The target was an Rrf2 family transcriptional regulator from Flammeovirgaceae, possibly a single domain of it. Its site combined helices and loops from near both ends of the chain, and the binder was a nanobody, numbered here sequentially.

Target sequence: MKSSKFIVATHLMTILALNQGKKVTSAEIAWSINTNPVLVRKLISLLKKRNLVVSEVGADGGNKLAKKAFEITLLDIYNAIESGAVFQKPYGKINIECVIARNIMPVLDHHFNKAQLAMLGELSKTSLQTVSLEIIQSEKLKMR

Starting nanobody: EVQLVESGGGLVQAGGSLRLSCVASGIISNGTLMAWYRQPPGNERDWVATILYRYLEYADSVKGRFTVSRDNAKNTLYLQMNSLEPEDTATYYCWDSFRKIWGQGTLVTVSS

The two are predicted to dock like this:
């Protein structure tokens, strides 16, 4: 099952990118995303483990990117937030007497792995800086 | 309804400076993309500068001479224009991307 965590984490990372190295509090981030600060702090913890975000505690604390936005890809964010295969495996024991049952997962694994690698390959081509600039460009095209 | 009101325009000699203000009648936030545009006489509106959070972007023709900033406590966007040239003569407009509104404009005339 796909969750919104990847999109929310990307939104979080874009806020940090657009703040140009200035620290941003979890409350400010939560306001922008319209979510609670507890979820924001959980996502920050995951991003810190992958060296994408650094944080300081205290009254002057906050969050910022650990590297420059052009050095961070959508794949980096995906790997920090999502785990496991895109396609879920069936639960339970396999009926080994059935030829289909004992062979379907090995056969599908090849095709699923190929599809997942293609998706991950595409995510690796887009930097956080690109996403940030595209958001700005999208707003600039809305003249009324 | 929120309105934007620009001010600070006027006549200035080349090499001079002006500071334009754009006051919003409602709250503006760091997450709102605000911009300055200008319309030279007889021409289309040209983009000048953008601000979103602390991201600042400038047209090549004004980079190094103009600085955009905002004061959210005053709901005001600023454009500091230094080293003005006759080519900077235009009506300057501020833009609020969220509300998709323009101000009425303020005329800047730079004499040679």
């Amino acid at each position: 099952m796909k969750s919104s965590k990847f999109i929310v984490a990307t939104h979080l990372m874009t806020i940090l990118a657009l703040n140009q190295g200035k620290k941003v509090t979890s409350a400010e981030i939560a306001w922008s995303i319209n979510t609670n600060p507890v979820l924001v702090r959980k996502l920050i913890s995951l991003l810190k483990k992958r060296n994408l975000v650094v944080s300081e505690v205290g009254a002057d604390g906050g969050n910022k990117l650990a590297k420059k936005a052009f050095e961070i890809t959508l794949l980096d964010i995906y790997n920090a937030i999502e785990s496991g295969a895109v396609f879920q495996k069936p639960y339970g024991k396999i009926n080994i007497e059935c030829v289909i049952a004992r062979n379907i997962m090995p056969v599908l694994d090849h095709h699923f792995n190929k599809a997942q690698l293609a998706m991950l390959g595409e995510l690796s081509k887009t930097s956080l800086q690109t996403v940030s600039l595209e958001i700005i460009q999208s707003e600039k095209l809305k003249m009324r | 309804e929120v309105q934007l009101v620009e001010s600070g325009g006027g006549l200035v000699q080349a090499g001079g400076s002006l500071r334009l203000s754009c006051v919003a009648s409602g709250i503006i936030s760091n997450g709102t993309l605000m911009a300055w545009y200008r319309q030279p006489p007889g021409n289309e509106r040209d983009w000048v500068a953008t601000i979103l959070y602390r991201y600042l972007e400038y047209a090549d023709s004004v980079k190094g001479r103009f600085t955009v900033s905002r004061d959210n406590a005053k709901n005001t966007l600023y454009l500091q224009m230094n080293s003005l040239e006759p080519e900077d003569t235009a009506t300057y407009y501020c833009w609020d991307s969220f509300r998709k509104i323009w101000g009425q404009g303020t005329l800047v005339t730079v004499s040679s």

At the outset, CDR2 lay against target Leu18 and Asn19, while target Ile136, Glu139, Lys140 and Met143 formed a second patch. All structures and binding outcomes here came from computational prediction, and none was measured. Each step modified the incumbent, the best design so far, and was compared with it.

The first step was Tyr55Leu in CDR2. The tyrosine had rested against target Leu18, Leu133 and Ile136, with a main-chain hydrogen bond to Leu18. Predicted binding was reduced. The variant could not be placed reliably, suggesting that hydrophobicity alone did not substitute for the flat ring.

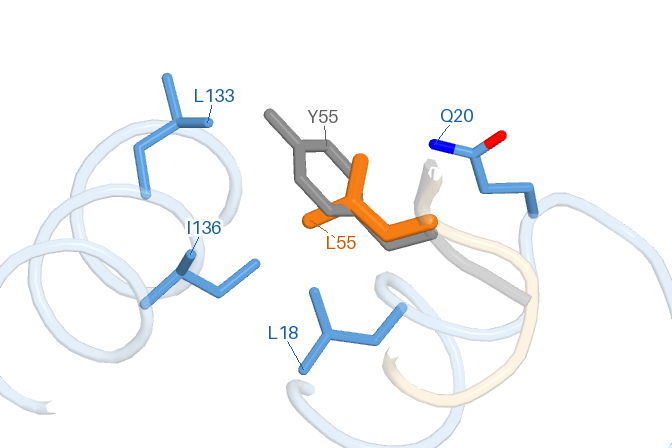
Tyr55Leu near target Leu18, Leu133 and Ile136, with the old side chain gray, the new one orange and target residues blue. The close-ups each come from a single predicted structure, whose polar contacts are dashed; the discussion ignores those that don't recur across predictions.

Tyr53His+Tyr55Pro changed the same position along with a CDR2 tyrosine that touched target Ile15, Leu18 and Asn19. The pair ranked lower, again without a dependable pose. Proline lacks an amide hydrogen and may have disturbed the backbone pairing, but the two replacements could not be judged separately.

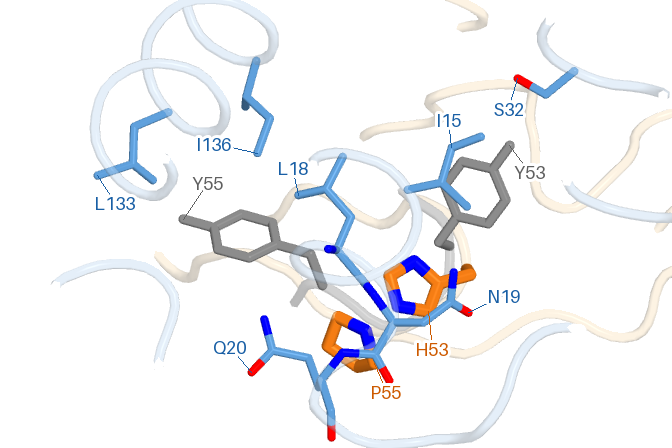
Tyr53His+Tyr55Pro overlaid on the incumbent's pose, near target Ile15, Leu18, Asn19 and Ile136.

Tyr53Trp enlarged the ring lying on target Ile15, Leu18 and Asn19. It was computed to be favorable and became the incumbent. Tryptophan kept those contacts and reached target Glu28 and Ser32, while binder Ser29 met target Trp31. The broader indole probably covered more of this helical surface.

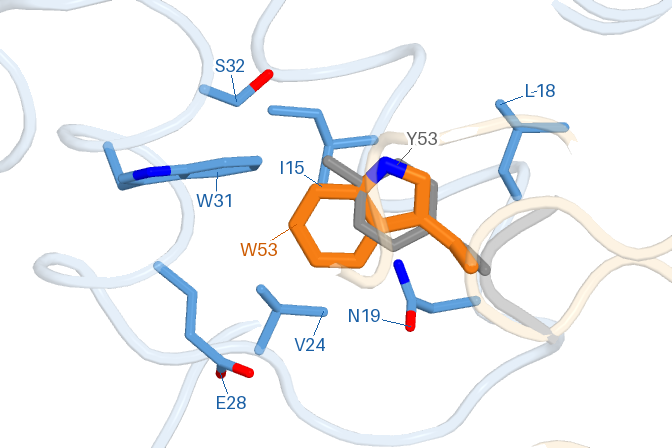
Tyr53Trp among target Ile15, Leu18, Asn19, Glu28 and Ser32.

Ser29Val altered the CDR1 serine that now touched target Trp31. This design ranked lower. Its placement was uncertain, so contacts offered no explanation, though a branched side chain may have fitted the loop poorly.

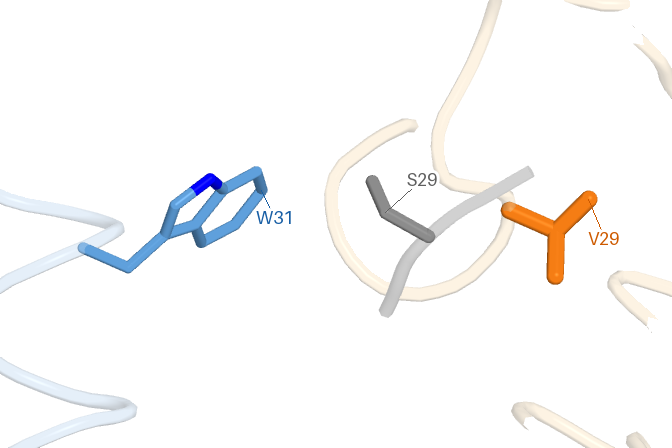
Ser29Val beside target Trp31.

Thr50Leu+Tyr55His came next, both in CDR2. The threonine had only grazed target Lys140, and the tyrosine lay on Leu18 and Ile136. Predicted binding was improved, and both replacements were carried forward. Leu50 settled against Lys140, plausibly along its hydrocarbon stem, while His55 kept the tyrosine's contacts and hydrogen-bonded to target Gln20. Either could have supplied the gain.

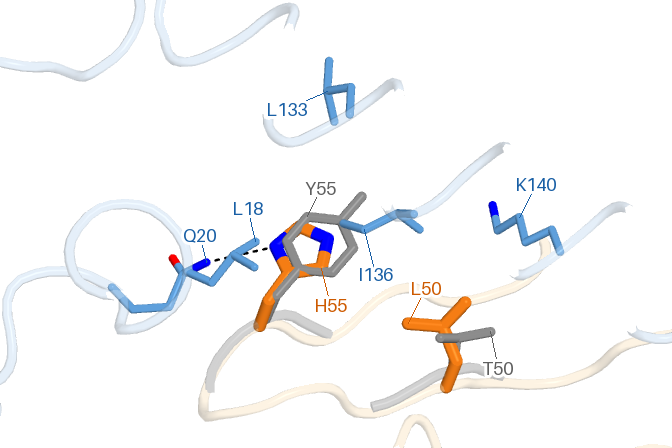
Thr50Leu+Tyr55His with target Leu18, Gln20, Ile136 and Lys140.

His55Ser removed the ring that touched target Leu18, Gln20 and Ile136. The replacement was computed to be unfavorable. Serine retained Leu18, including the backbone bond, but lost the other two partners, probably because it was too short.

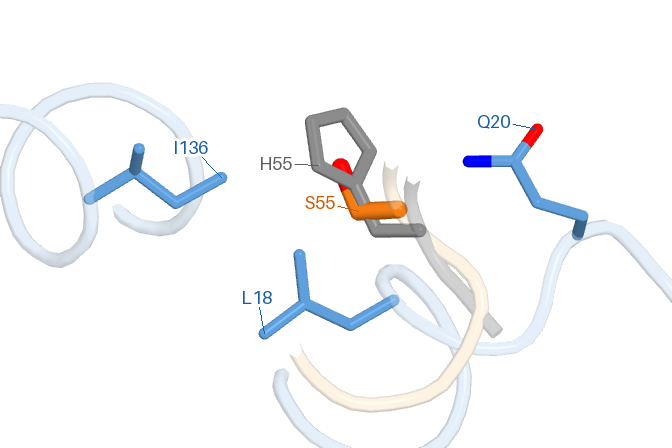
His55Ser near target Leu18, Gln20 and Ile136.

In CDR3, Ser97Asn replaced a serine that hydrogen-bonded to target Glu139. The variant ranked higher and took over as incumbent. Asparagine bonded to both the side chain and backbone of Glu139 and touched target Met143. Binder Trp47 and Leu50 also gained Met143, and Tyr37 gained target Arg144, although Trp95 left Met143 and His55 lost its Gln20 bond. The longer amide seemed to secure the target's C-terminal end against the nanobody.

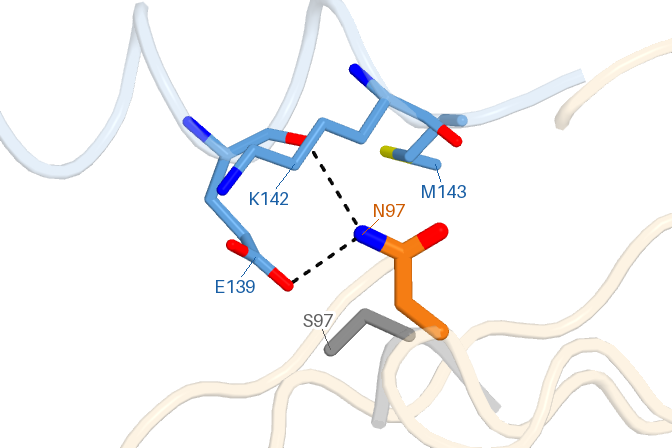
Ser97Asn with target Glu139, Lys142 and Met143.

Lys100Gln changed a CDR3 lysine that hydrogen-bonded to the backbone of target Lys142. Predicted binding was essentially unchanged, so the incumbent stayed. Glutamine made the same bond, and binder Asn97 picked up contact with Lys142. A hydrogen-bond donor apparently sufficed, charged or not.

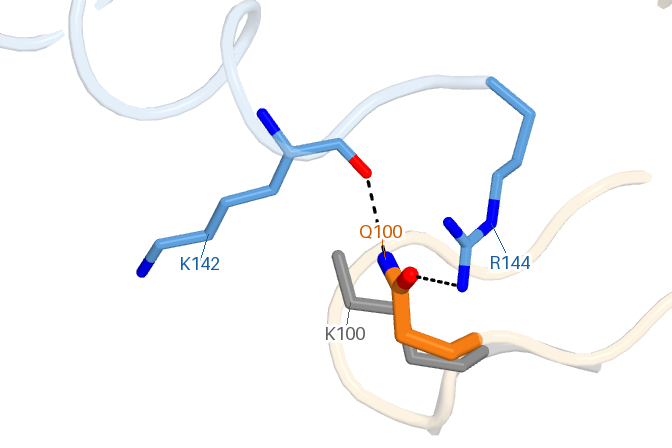
Lys100Gln near target Lys142 and Arg144.

Gly31Ala+Trp95Phe involved a CDR1 glycine at the fringe of target Trp31 and a CDR3 tryptophan lying against target Arg144. Together they ranked lower. Alanine remained peripheral, phenylalanine only brushed Arg144, and binder Tyr37, Trp47 and Leu50 lost contacts with target Met143 or Arg144. The smaller ring may have supported the target's tail less well, though the alanine could have contributed.

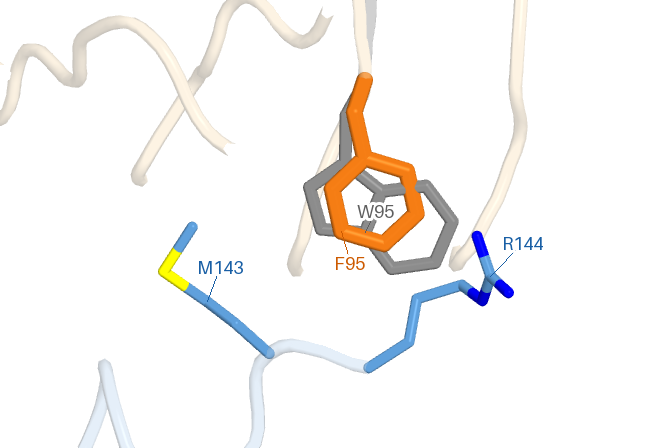
Trp95Phe near target Met143 and Arg144.

In Leu50Ser+His55Asn, the outgoing leucine had touched target Lys140 and Met143, and the histidine Leu18 and Ile136. Predicted binding was sharply reduced. Ser50 found no stable partner, while Asn55 kept Ile136 and the backbone bond but no longer packed against Leu18. Binder Tyr37 lost target Arg144, Trp47 lost Met143, and Arg54 lost its bond to Asn19. Smaller polar side chains probably left both patches underfilled.

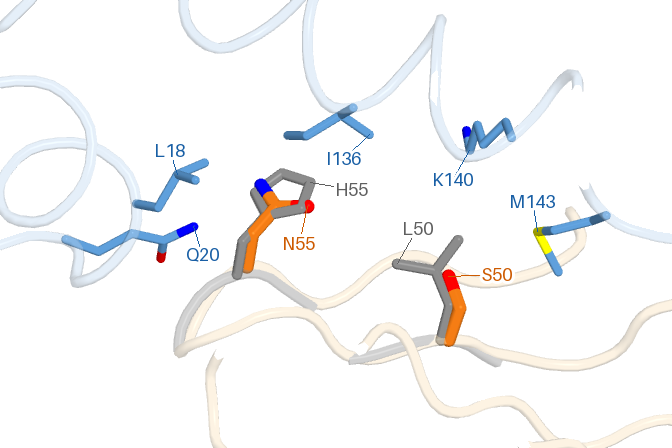
Leu50Ser+His55Asn with target Leu18, Ile136, Lys140 and Met143.

Leu33Ile+Arg54Thr paired CDR1 with CDR2. The leucine had contacted target Glu139 and Met143, while the arginine hydrogen-bonded to Asn19 and the Leu18 backbone and lay along Lys22. The design ranked far lower. Isoleucine kept its partners, and threonine traded the Asn19 bond for another to the Leu18 backbone. Binder Tyr37 and Trp47 lost contacts with the target's tail, and Asn97 lost its bond to the Glu139 backbone. Either newly β-branched residue might have shifted the fit.

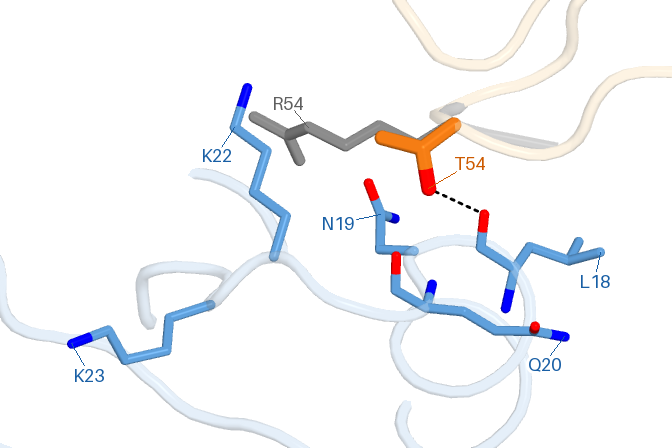
Arg54Thr near target Leu18, Asn19 and Lys22.

His55Tyr restored the original residue in place of the histidine on target Leu18 and Ile136. It ranked about level, and histidine was retained. Tyrosine made the same contacts, and binder Glu57 added packing against target Lys140. Either ring seemed adequate, hinting that Thr50Leu had driven the earlier joint gain, albeit in a different background.

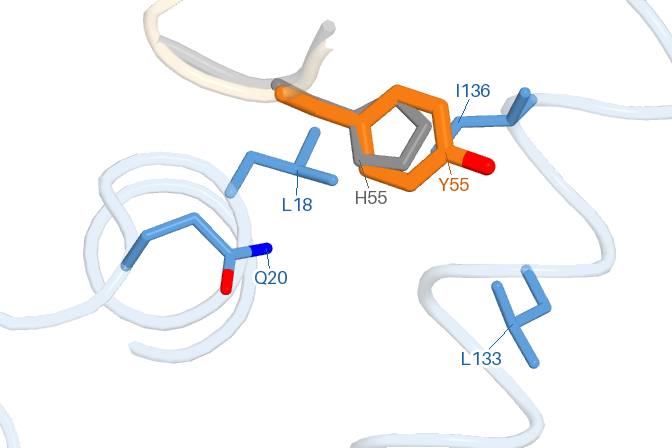
His55Tyr near target Leu18, Leu133 and Ile136.

Arg54Tyr changed only the arginine that bonded to target Leu18 and Asn19 and touched Lys22. This was computed to be strongly unfavorable. Tyrosine still lay against Asn19 and Lys22, but both hydrogen bonds vanished, and binder Leu52 lost Leu18. As with threonine, the Asn19 bond was missing, suggesting that arginine's long, flexible donor helped position CDR2.

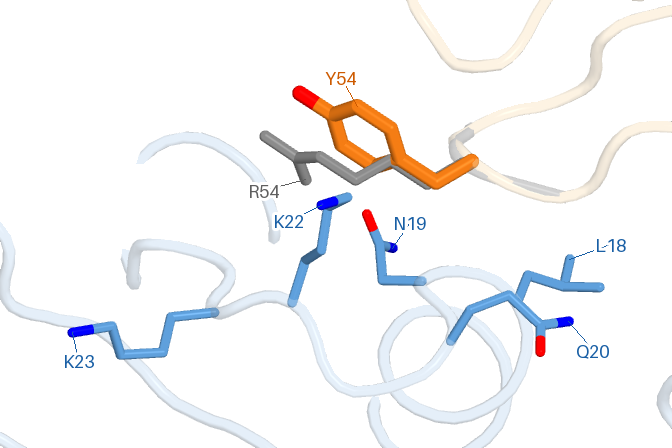
Arg54Tyr near target Leu18, Asn19 and Lys22.

Asn97Leu put a similarly sized nonpolar group where the amide had bonded to target Glu139 and touched Met143. Predicted binding was greatly reduced. Leucine contacted Glu139, Lys142 and Met143 but made no hydrogen bonds. Binder Lys100 lost its bond to Lys142, and Tyr37 and Trp102 lost target Arg144. Packing apparently could not replace the polar anchor.

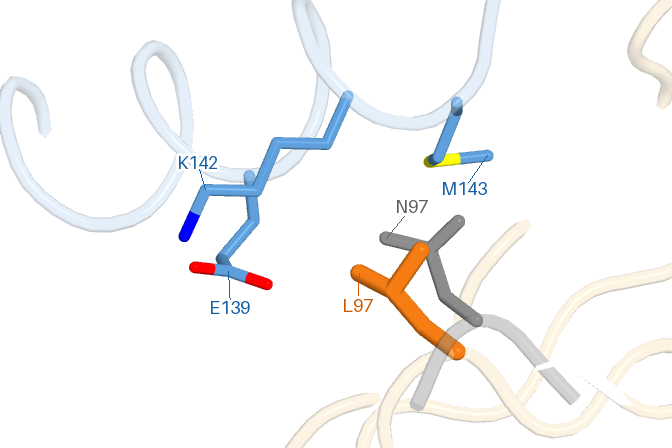
Asn97Leu with target Glu139, Lys142 and Met143.

His55Met+Asn97Arg exchanged the ring on target Leu18 and Ile136 and the amide bonded to Glu139. The combination ranked far lower. No trustworthy pose emerged, leaving the cause unresolved, and the chance to pair arginine with glutamate did not rescue it.

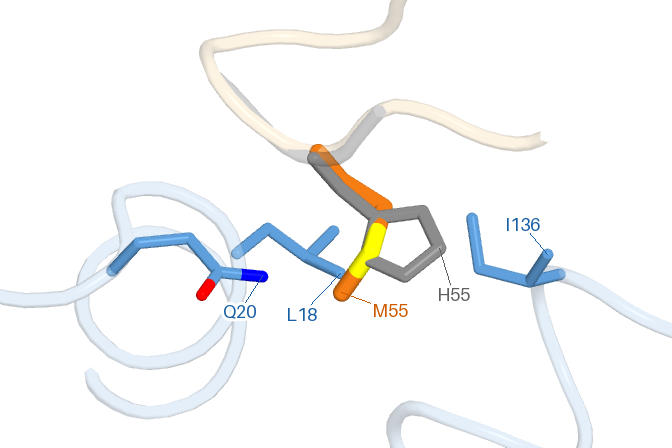
His55Met near target Leu18, Gln20 and Ile136.

The best design overall carried Thr50Leu+Tyr53Trp+Tyr55His+Ser97Asn. It ranked far higher than the start, with a confidently predicted interface.

Final nanobody: EVQLVESGGGLVQAGGSLRLSCVASGIISNGTLMAWYRQPPGNERDWVALILWRHLEYADSVKGRFTVSRDNAKNTLYLQMNSLEPEDTATYYCWDNFRKIWGQGTLVTVSS

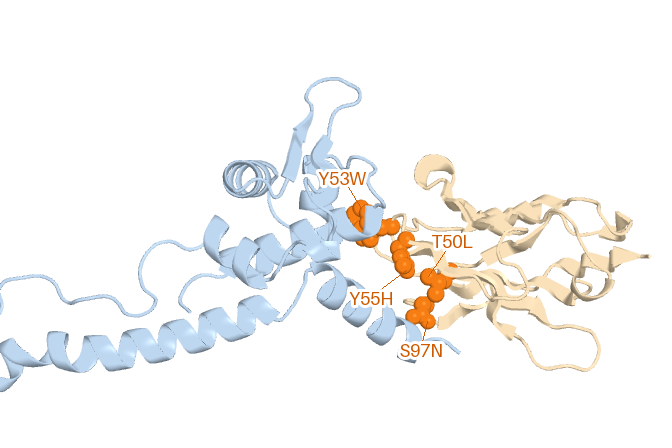
The final complex, with the target pale blue, the binder pale orange and side chains differing from the start as orange spheres.

The predictions favored a binder that held both patches. Around target Leu18 and Asn19, they favored a broad tryptophan at binder position 53, arginine at 54, and histidine or tyrosine at 55 bridging to target Ile136, with the CDR2 backbone paired to Leu18. At the target's C-terminal end, they favored a compact amide at binder position 97 for Glu139 and, less directly, leucine at 50 for Lys140 and Met143. Binder Leu33, Tyr37, Trp47, Trp95 and Trp102 cradled target Met143 and Arg144, Glu57 formed a salt bridge with target Lys140, and position 100 accepted lysine or glutamine.

The replacements to avoid, by these predictions, were leucine or serine at binder position 55, tyrosine at 54, leucine at 97 and valine at 29. Shrinking positions 50 or 95 also looked risky, though each was tried only alongside another replacement.